# Fitting an antibody to a DUF1659 protein

A lone methionine sits on a helix of our target, a greasy side chain among aspartate, glutamine and threonine neighbours. What should an antibody offer such a mixed surface?

The target is a DUF1659 domain-containing protein from Alkalibacillus: MAQKIDSQLQLIYQTGVDGEGNSVFKTQRYNNVKPEATNDQVMTVAQALSNLCDHALSEAVRQDDTLLVGDQN

The starting binder is an antibody Fv: VH: QVQLVQSGAEVKKPGASVKVSCKASGYTFTKHTISWVRQAPGQGLEWMGWITPLSGYTSYNQKLQGRVTMTTDTSTSTAYMELRSLRSDDTAVYYCAREPGGGSLALDYWGQGTLVTVSS VL: DIVMTQSPDSLAVSLGERATINCKSSQSLYIDLLDKNLLTWYQQKPGQPPKLLIYWASTRASGVPDRFSGSGSGTDFTLTISSLQAEDVAVYYCQSNASLPFTFGQGTKLEIK

Computed backbone of the complex, before any changes:
């Protein structure tokens, strides 16, 4: 009985370039993502949150923990 | 100050493609997502999709998926929308619009619109 | 997709009177992480692109007169024009920004009675 039990949204921003020309990134993490939220809902939130940041969004990643075996609440 | 200027009206045959341009000025192009919205004559608004200029990320309305491609050229601050395999019900005014910062995802500045007429 | 339904489809209101336009969504537009309802109102006059009026259900965009206000939460939203002016004749649209794809209501045509 596979069910998502926890979801985290990670927003990865490009914050600059180092002295060797490599991109520099910063990650913001949000743990209060409802597991049942669709990716379409999560992506709108990701875009909205990224628009509050002074840096451009490079990636948005959804990380889910899925229960494969065990009791469910 | 913020301005979005679109390419001119087009007349197309069914089965052809159209590519509409949207040149932005008065703001940092790479910091704002561009959405495309269309409006058939006498009808309401339909969101077609968006593109984030820096990353190139796109999301398209599934109603149009497979026929639409959105791109940007950051060196010219220009967004493009290409619609392929045109049908008569694609006749509409096509708008580009900017999403402001601040998390609303609203569209604060709009281009003047581009009429695309598809007729046999 | 989130379905946005406006009511009425058209209305006529006397100058200086209150106009009220309703918008109902098929799903809640409240986003916990933002603590906002991602509902937007636009005004469109003939031959012009839409103009942003209200975002986050109740926040007026820059340059929008105080007579325009938005209210509501969840699935039920209202645009109010407290004292109708002649220049307010337009079609008004609500839009959901709470999930992709973004969707508009069918529009409400506002006329002078």
């Amino acid at each position: 009985m596979a069910q998502k039990i926890d979801s985290q949204l990670q927003l990865i921003y490009q914050t600059g370039v180092d002295g060797e020309g490599n991109s520099v990134f910063k990650t913001q993490r949000y743990n209060n993502v409802k597991p049942e939220a669709t990716n379409d809902q999560v992506m709108t939130v990701a875009q909205a949150l990224s628009n509050l940041c002074d840096h451009a969004l490079s990636e948005a990643v959804r990380q889910d923990d899925t229960l494969l075996v065990g009791d469910q609440n | 100050q913020v301005q979005l200027v679109q390419s001119g009206a087009e007349v197309k045959k069914p089965g052809a493609s159209v590519k509409v341009s949207c040149k932005a000025s008065g703001y940092t192009f790479t910091k704002h997502t561009i959405s495309w919205v269309r409006q058939a004559p006498g009808q309401g608004l339909e969101w077609m999709g968006w593109i984030t200029p820096l990353s190139g990320y796109t999301s398209y309305n599934q109603k149009l998926q497979g026929r639409v491609t959105m791109t940007t050229d950051t060196s010219t601050s220009t967004a493009y929308m290409e619609l392929r395999s045109l049908r008569s019900d694609d006749t509409a005014v096509y708008y580009c619009a900017r999403e402001p910062g601040g998390g609303s995802l609203a569209l604060d500045y709009w281009g003047q619109g581009t009429l695309v007429t598809v007729s046999s | 997709d989130i379905v946005m339904t406006q009511s009425p489809d058209s209305l006529a209101v006397s100058l200086g009177e209150r106009a009220t336009i309703n918008c109902k969504s098929s799903q809640s537009l409240y986003i916990d992480l933002l603590d906002k309802n991602l509902l937007t109102w636009y005004q469109q006059k003939p031959g012009q692109p839409p103009k942003l009026l209200i975002y986050w259900a109740s926040t007026r965009a820059s340059g929008v007169p105080d007579r325009f206000s938005g209210s509501g939460s969840g699935t039920d939203f209202t645009l109010t024009i407290s004292s109708l002016q002649a220049e307010d004749v337009a079609v008004y649209y609500c839009q959901s920004n709470a999930s992709l794809p973004f969707t508009f209501g069918q529009g409400t045509k506002l006329e002078i009675k």

Nothing here has been assayed; a model predicts every structure and every effect on binding. Binder residues carry HC or LC for the heavy or light chain, and numbering runs sequentially along each chain, without an antibody numbering scheme. Each step makes substitutions in the template, the best design so far, and is judged against it.

## The light-chain loops

Step 1. What does LC S99R do to affinity for the target?

Result: It lowers predicted affinity. With either serine or the long, charged arginine at this CDR-L3 position, the antibody cannot be placed reliably on the target, so contacts offer no explanation.

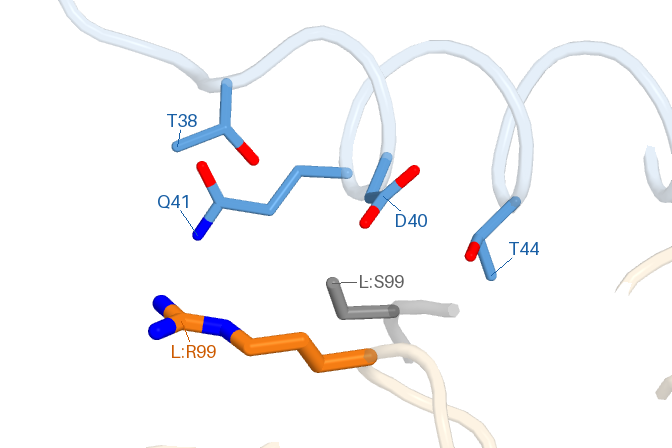
LC S99R is shown near target T38, D40, Q41 and T44, with the old side chain gray, the new one orange and target residues blue. Throughout, dashed lines are the polar contacts of just the one model drawn; the text goes by what most predictions agree on, which may be fewer bonds.

Step 2. Should LC L34V be considered a gain-of-binding variant?

Result: No, it is predicted to lose binding. Valine shortens a hydrophobic side chain in CDR-L1, but the binding arrangement remains too uncertain to say why that matters. The starting design stays the template.

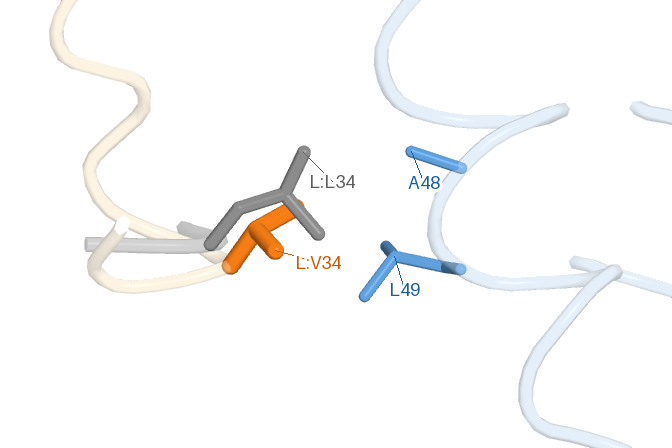
LC L34V is shown with target A48 and L49.

## The heavy-chain loops, between helix and strand

Step 3. Briefly, what does HC Y57F mean for binding?

Result: A large predicted improvement. The complex now takes on a credible arrangement, with this CDR-H2 phenylalanine against target M43 on the helix and target L57 on the strand. Only a hydroxyl has gone, which suggests that a polar tip is costly to bury between these nonpolar side chains. This variant becomes the template.

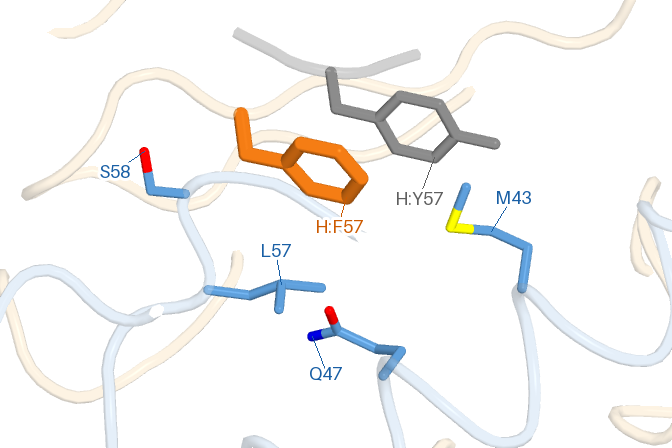
HC Y57F is shown with target M43, Q47, L57 and S58.

Step 4. In your view, is HC E99I a gain or a loss for binding?

Result: A predicted loss. The CDR-H3 glutamate hydrogen-bonds to target Q47 and N51 and rests against the former. Isoleucine has no polar group to offer these amides and only grazes target N51. HC W50 also leaves target M43, and the HC G103 backbone loses its bond to target N51.

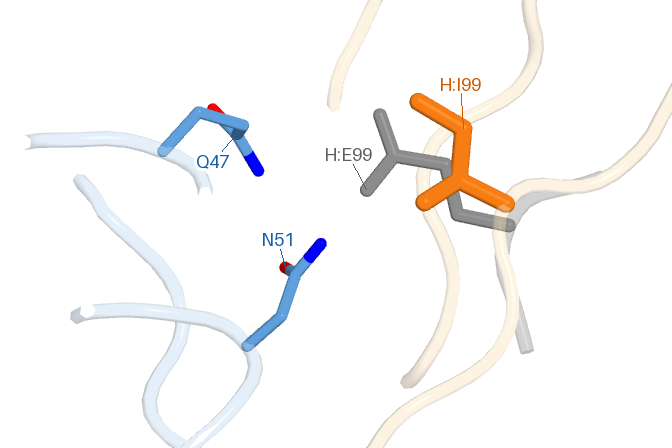
HC E99I is shown with target Q47 and N51.

Step 5. Is HC L105S bad news for binding?

Result: Yes, predicted binding suffers greatly. This CDR-H3 leucine lies across target T44, Q47 and A48, on neighbouring helical turns. With serine, no dependable arrangement remains. A small polar group probably cannot replace the leucine's hydrophobic cover.

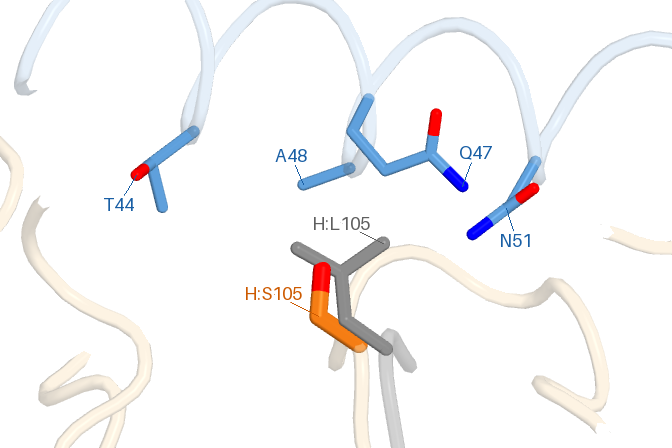
HC L105S is shown with target T44, Q47, A48 and N51.

Step 6. Would HC G102P hurt the binder's grip?

Result: Yes, it is expected to weaken binding. The glycine shares a backbone-to-backbone hydrogen bond with target N51, whereas proline merely brushes target N51 and L52. The bond from HC G103 to target N51 goes too, as does the packing of HC E99 against target Q47. Proline restricts the backbone and lacks an amide hydrogen, so it may distort the loop.

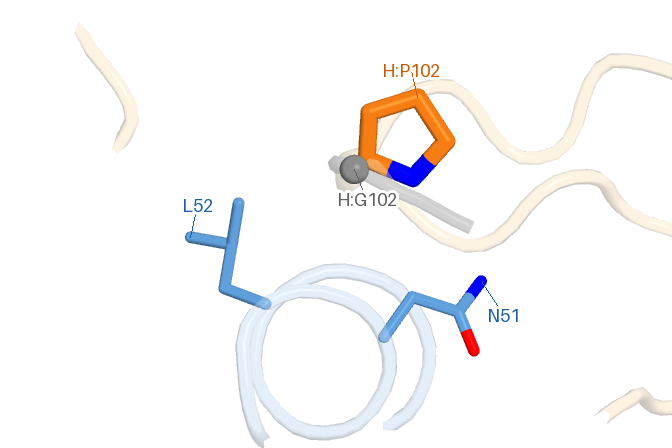
HC G102P is shown with target N51 and L52.

Step 7. What does HC F57L do to affinity?

Result: It lowers computed affinity. Leucine keeps the contact with target L57 but loses target M43, and HC E99 no longer rests against target Q47. Being hydrophobic seems insufficient here: the broader ring apparently helps by reaching helix and strand together.

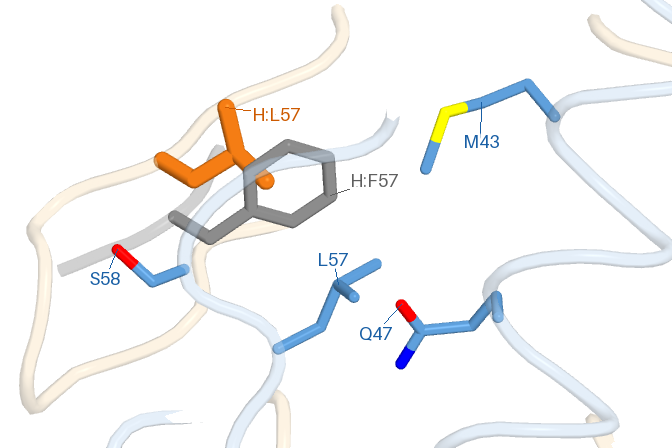
HC F57L is shown with target M43, Q47, L57 and S58.

## Along the helix and the strand edge

Step 8. Should HC S55T + HC E99Q + LC L38F be considered a gain-of-binding variant?

Result: Yes, it is predicted to gain binding. HC T55 keeps serine's hydrogen bond to the target L57 backbone and, with an extra methyl, extends its packing from target S58 to A56 and L57. HC Q99 still bonds to target Q47 and N51, so those bonds need no charge. LC F38 settles against target A48, where leucine had no lasting contact.

Elsewhere, LC I31 meets target V45 and the LC L100 backbone bonds to target T44. HC W50 leaves target M43, and the backbones of HC G103 and HC S104 release target N51. No single substitution can take the credit, and all three enter the template.

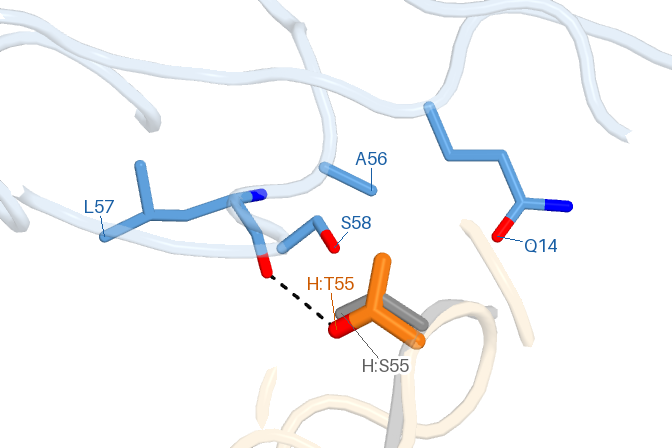
HC S55T is shown with target Q14, A56, L57 and S58.

Step 9. In brief, how does LC L100D affect binding?

Result: It severely impairs predicted binding. This CDR-L3 leucine lies against target D40 and M43, its backbone bonded to that of D40. Aspartate adds a hydrogen bond to target T44 but gives up both the methionine and the backbone pairing. Its negative charge may also repel target D40.

The heavy chain gains some hydrogen bonds to target Q47 and N51, while losing those from HC T33 to the former and HC Q99 to the latter. New hydrogen bonds do not guarantee a better interface.

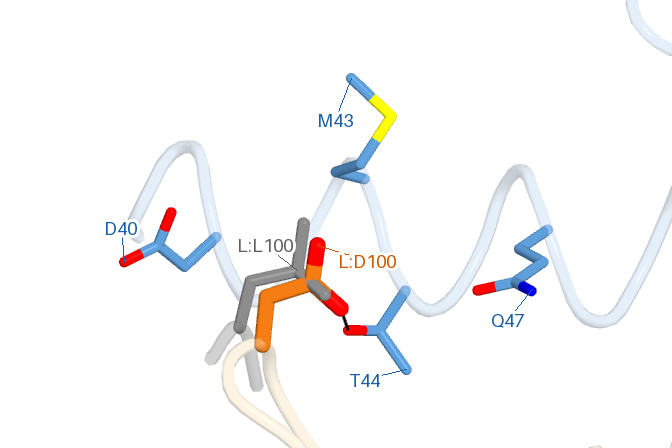
LC L100D is shown with target D40, M43, T44 and Q47.

Step 10. Would you call HC G101L + HC G102N + LC F102L a gain or a loss?

Result: A predicted gain, though contacts at the substituted positions do not explain it. HC L101 only skims target N51 and L52, HC N102 loses glycine's backbone bond to target N51, and LC L102 touches target T44 more lightly than phenylalanine did.

The benefit may come from a shift in seating. HC F57 now reaches target E59, the LC A98 backbone bonds to target T44, and LC L100 trades its own bond to that threonine for packing. All three substitutions are carried forward.

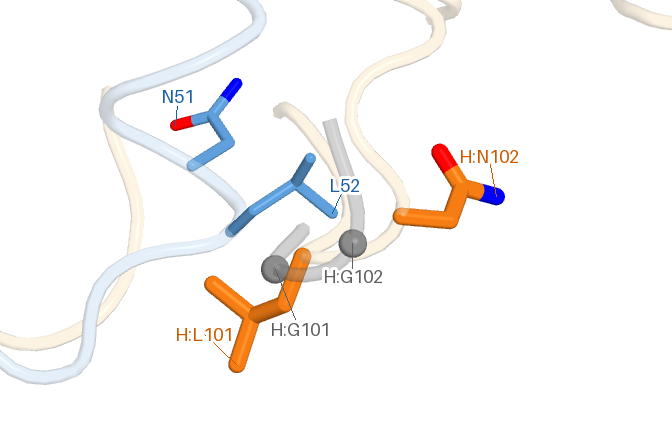
HC G101L and HC G102N are shown with target N51 and L52.

Step 11. Is HC Q99N + LC L33I + LC L100F bad news for binding?

Result: Yes, modelled binding falls sharply. LC I33 firms up a faint contact with target V45, and LC F100 retains leucine's partners. HC N99, one methylene shorter than glutamine, loses the hydrogen bonds to target Q47 and N51. Insufficient reach is a plausible cause, although this substitution is not tested alone.

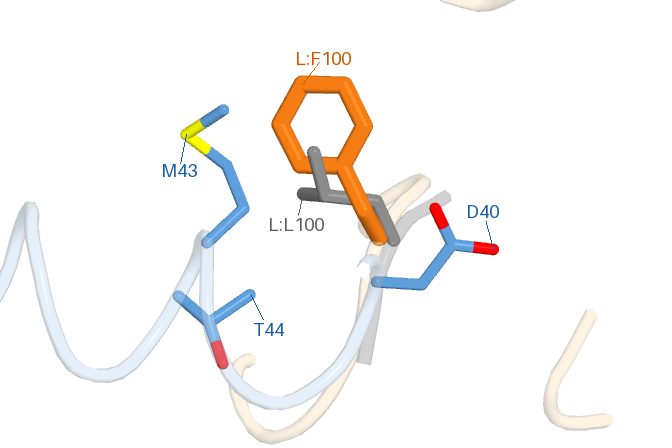
LC L100F is shown with target D40, M43 and T44.

Step 12. Would HC F57Y + HC L105I + LC L100Y hurt the grip on the target?

Result: Yes, predicted binding is far weaker. HC F57 touches target M43, L57, S58 and E59, while tyrosine holds none of them steadily. HC I105 keeps leucine's partners, and LC Y100 loses target T44. The restored hydroxyl at HC position 57 is the leading suspect, given step 3, but the other substitutions may contribute.

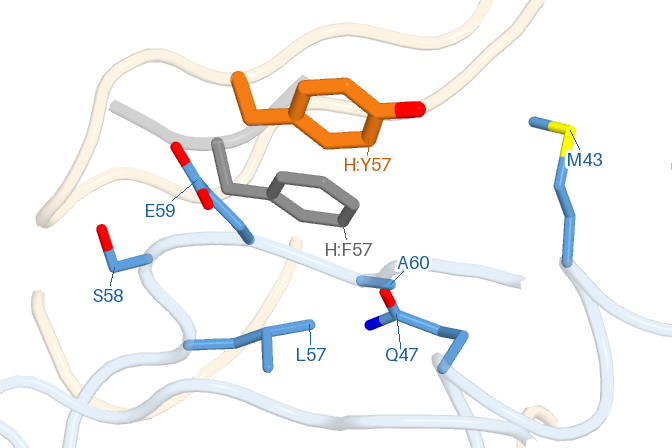
HC F57Y is shown with target M43, Q47, L57, S58, E59 and A60.

## The helix face and its margins

Step 13. What does HC L105M do to affinity?

Result: It leaves predicted affinity about unchanged. Methionine covers target T44 and Q47 but misses A48, while the HC S104 backbone gains a bond to target N51. Another sizeable nonpolar side chain seems able to serve where serine cannot. The template keeps leucine.

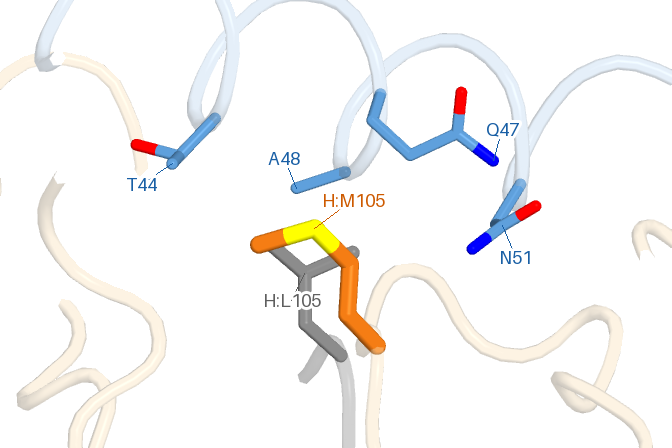
HC L105M is shown with target T44, Q47, A48 and N51.

Step 14. Should HC S59G + LC F38Y + LC L102V count as a gain-of-binding variant?

Result: No, the predicted effect is neutral. LC Y38 meets target A48 as phenylalanine does, HC G59 grazes target M43 as serine does, and LC V102 gives up only a faint touch on target T44. HC F57 adds target A60. The main contacts survive, which may explain the tie, and the template stands.

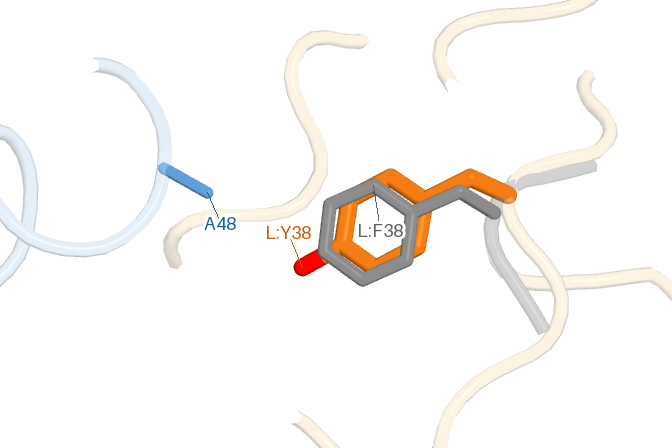
LC F38Y is shown with target A48.

Step 15. Briefly, what about LC L100T and binding?

Result: No appreciable effect is predicted. Threonine stops packing against target D40 and T44, but keeps the target M43 contact and the backbone pairing with D40, and adds a hydrogen bond to that aspartate. HC W50 also regains target M43. Compared with step 9, this suggests that polarity is acceptable here if uncharged and if those contacts persist. Leucine stays in the template.

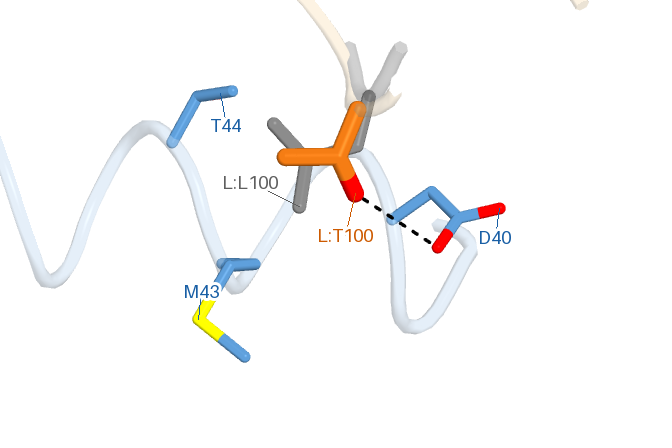
LC L100T is shown with target D40, M43 and T44.

Step 16. Is HC T52M + HC Q99N + HC G103N a gain or a loss, in your view?

Result: A large predicted loss. HC M52 presses against target A56, and HC N103 against target A48 and L52, all previously light touches. Yet HC N99 again loses the bonds to target Q47 and N51. The parallel with step 11 strengthens the case against asparagine without proving it.

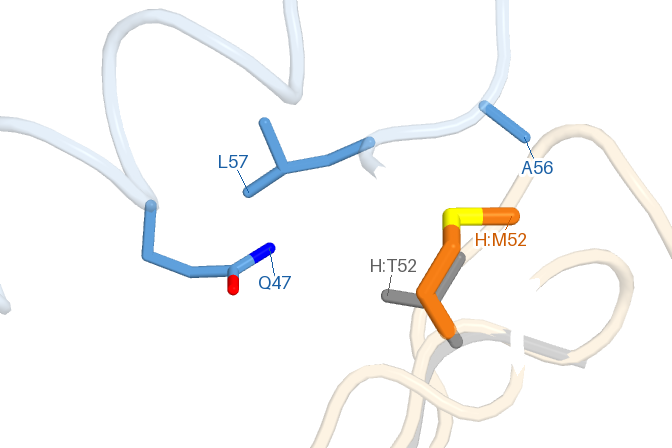
HC T52M is shown with target Q47, A56 and L57.

## The whole interface

The best design is the template from step 10, carrying HC S55T + Y57F + E99Q + G101L + G102N and LC L38F + F102L. It is predicted to bind far better than the start, with moderate confidence in the modelled interface.

Its sequence is: VH: QVQLVQSGAEVKKPGASVKVSCKASGYTFTKHTISWVRQAPGQGLEWMGWITPLTGFTSYNQKLQGRVTMTTDTSTSTAYMELRSLRSDDTAVYYCARQPLNGSLALDYWGQGTLVTVSS VL: DIVMTQSPDSLAVSLGERATINCKSSQSLYIDLLDKNFLTWYQQKPGQPPKLLIYWASTRASGVPDRFSGSGSGTDFTLTISSLQAEDVAVYYCQSNASLPLTFGQGTKLEIK

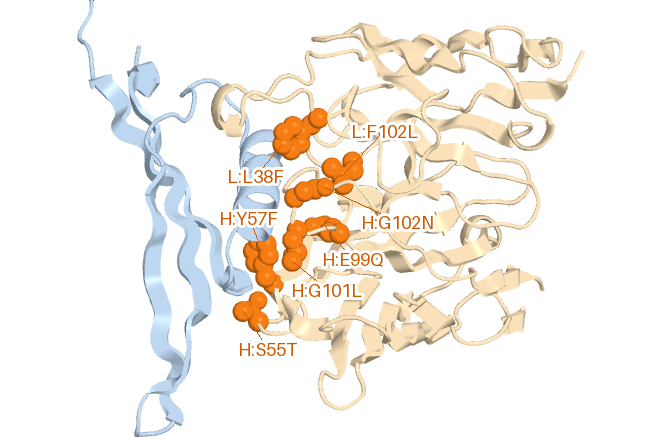
The final complex is shown with the target pale blue, the binder pale orange and side chains that differ from the start as orange spheres.

So what does this target want? The predictions favor phenylalanine at HC 57, bridging target M43 and the strand, and leucine or methionine at HC 105, covering the helix. At HC 99 they favor a polar side chain long enough to bond to target Q47 and N51, either glutamine or glutamate. At LC 100, leucine or threonine preserves both the target M43 contact and the backbone pairing with target D40.

Around this core, the favored design sets HC T55 along the strand and an aromatic ring at LC 38 over target A48, though their separate contributions are unknown. It also has a hydrogen bond from HC T33 to target Q47 and a salt bridge from LC D32 to target K34, neither probed by substitution.

The predictions disfavor tyrosine or leucine at HC 57, serine at HC 105, isoleucine and probably asparagine at HC 99, proline at HC 102, and aspartate at LC 100, beside the target's own D40.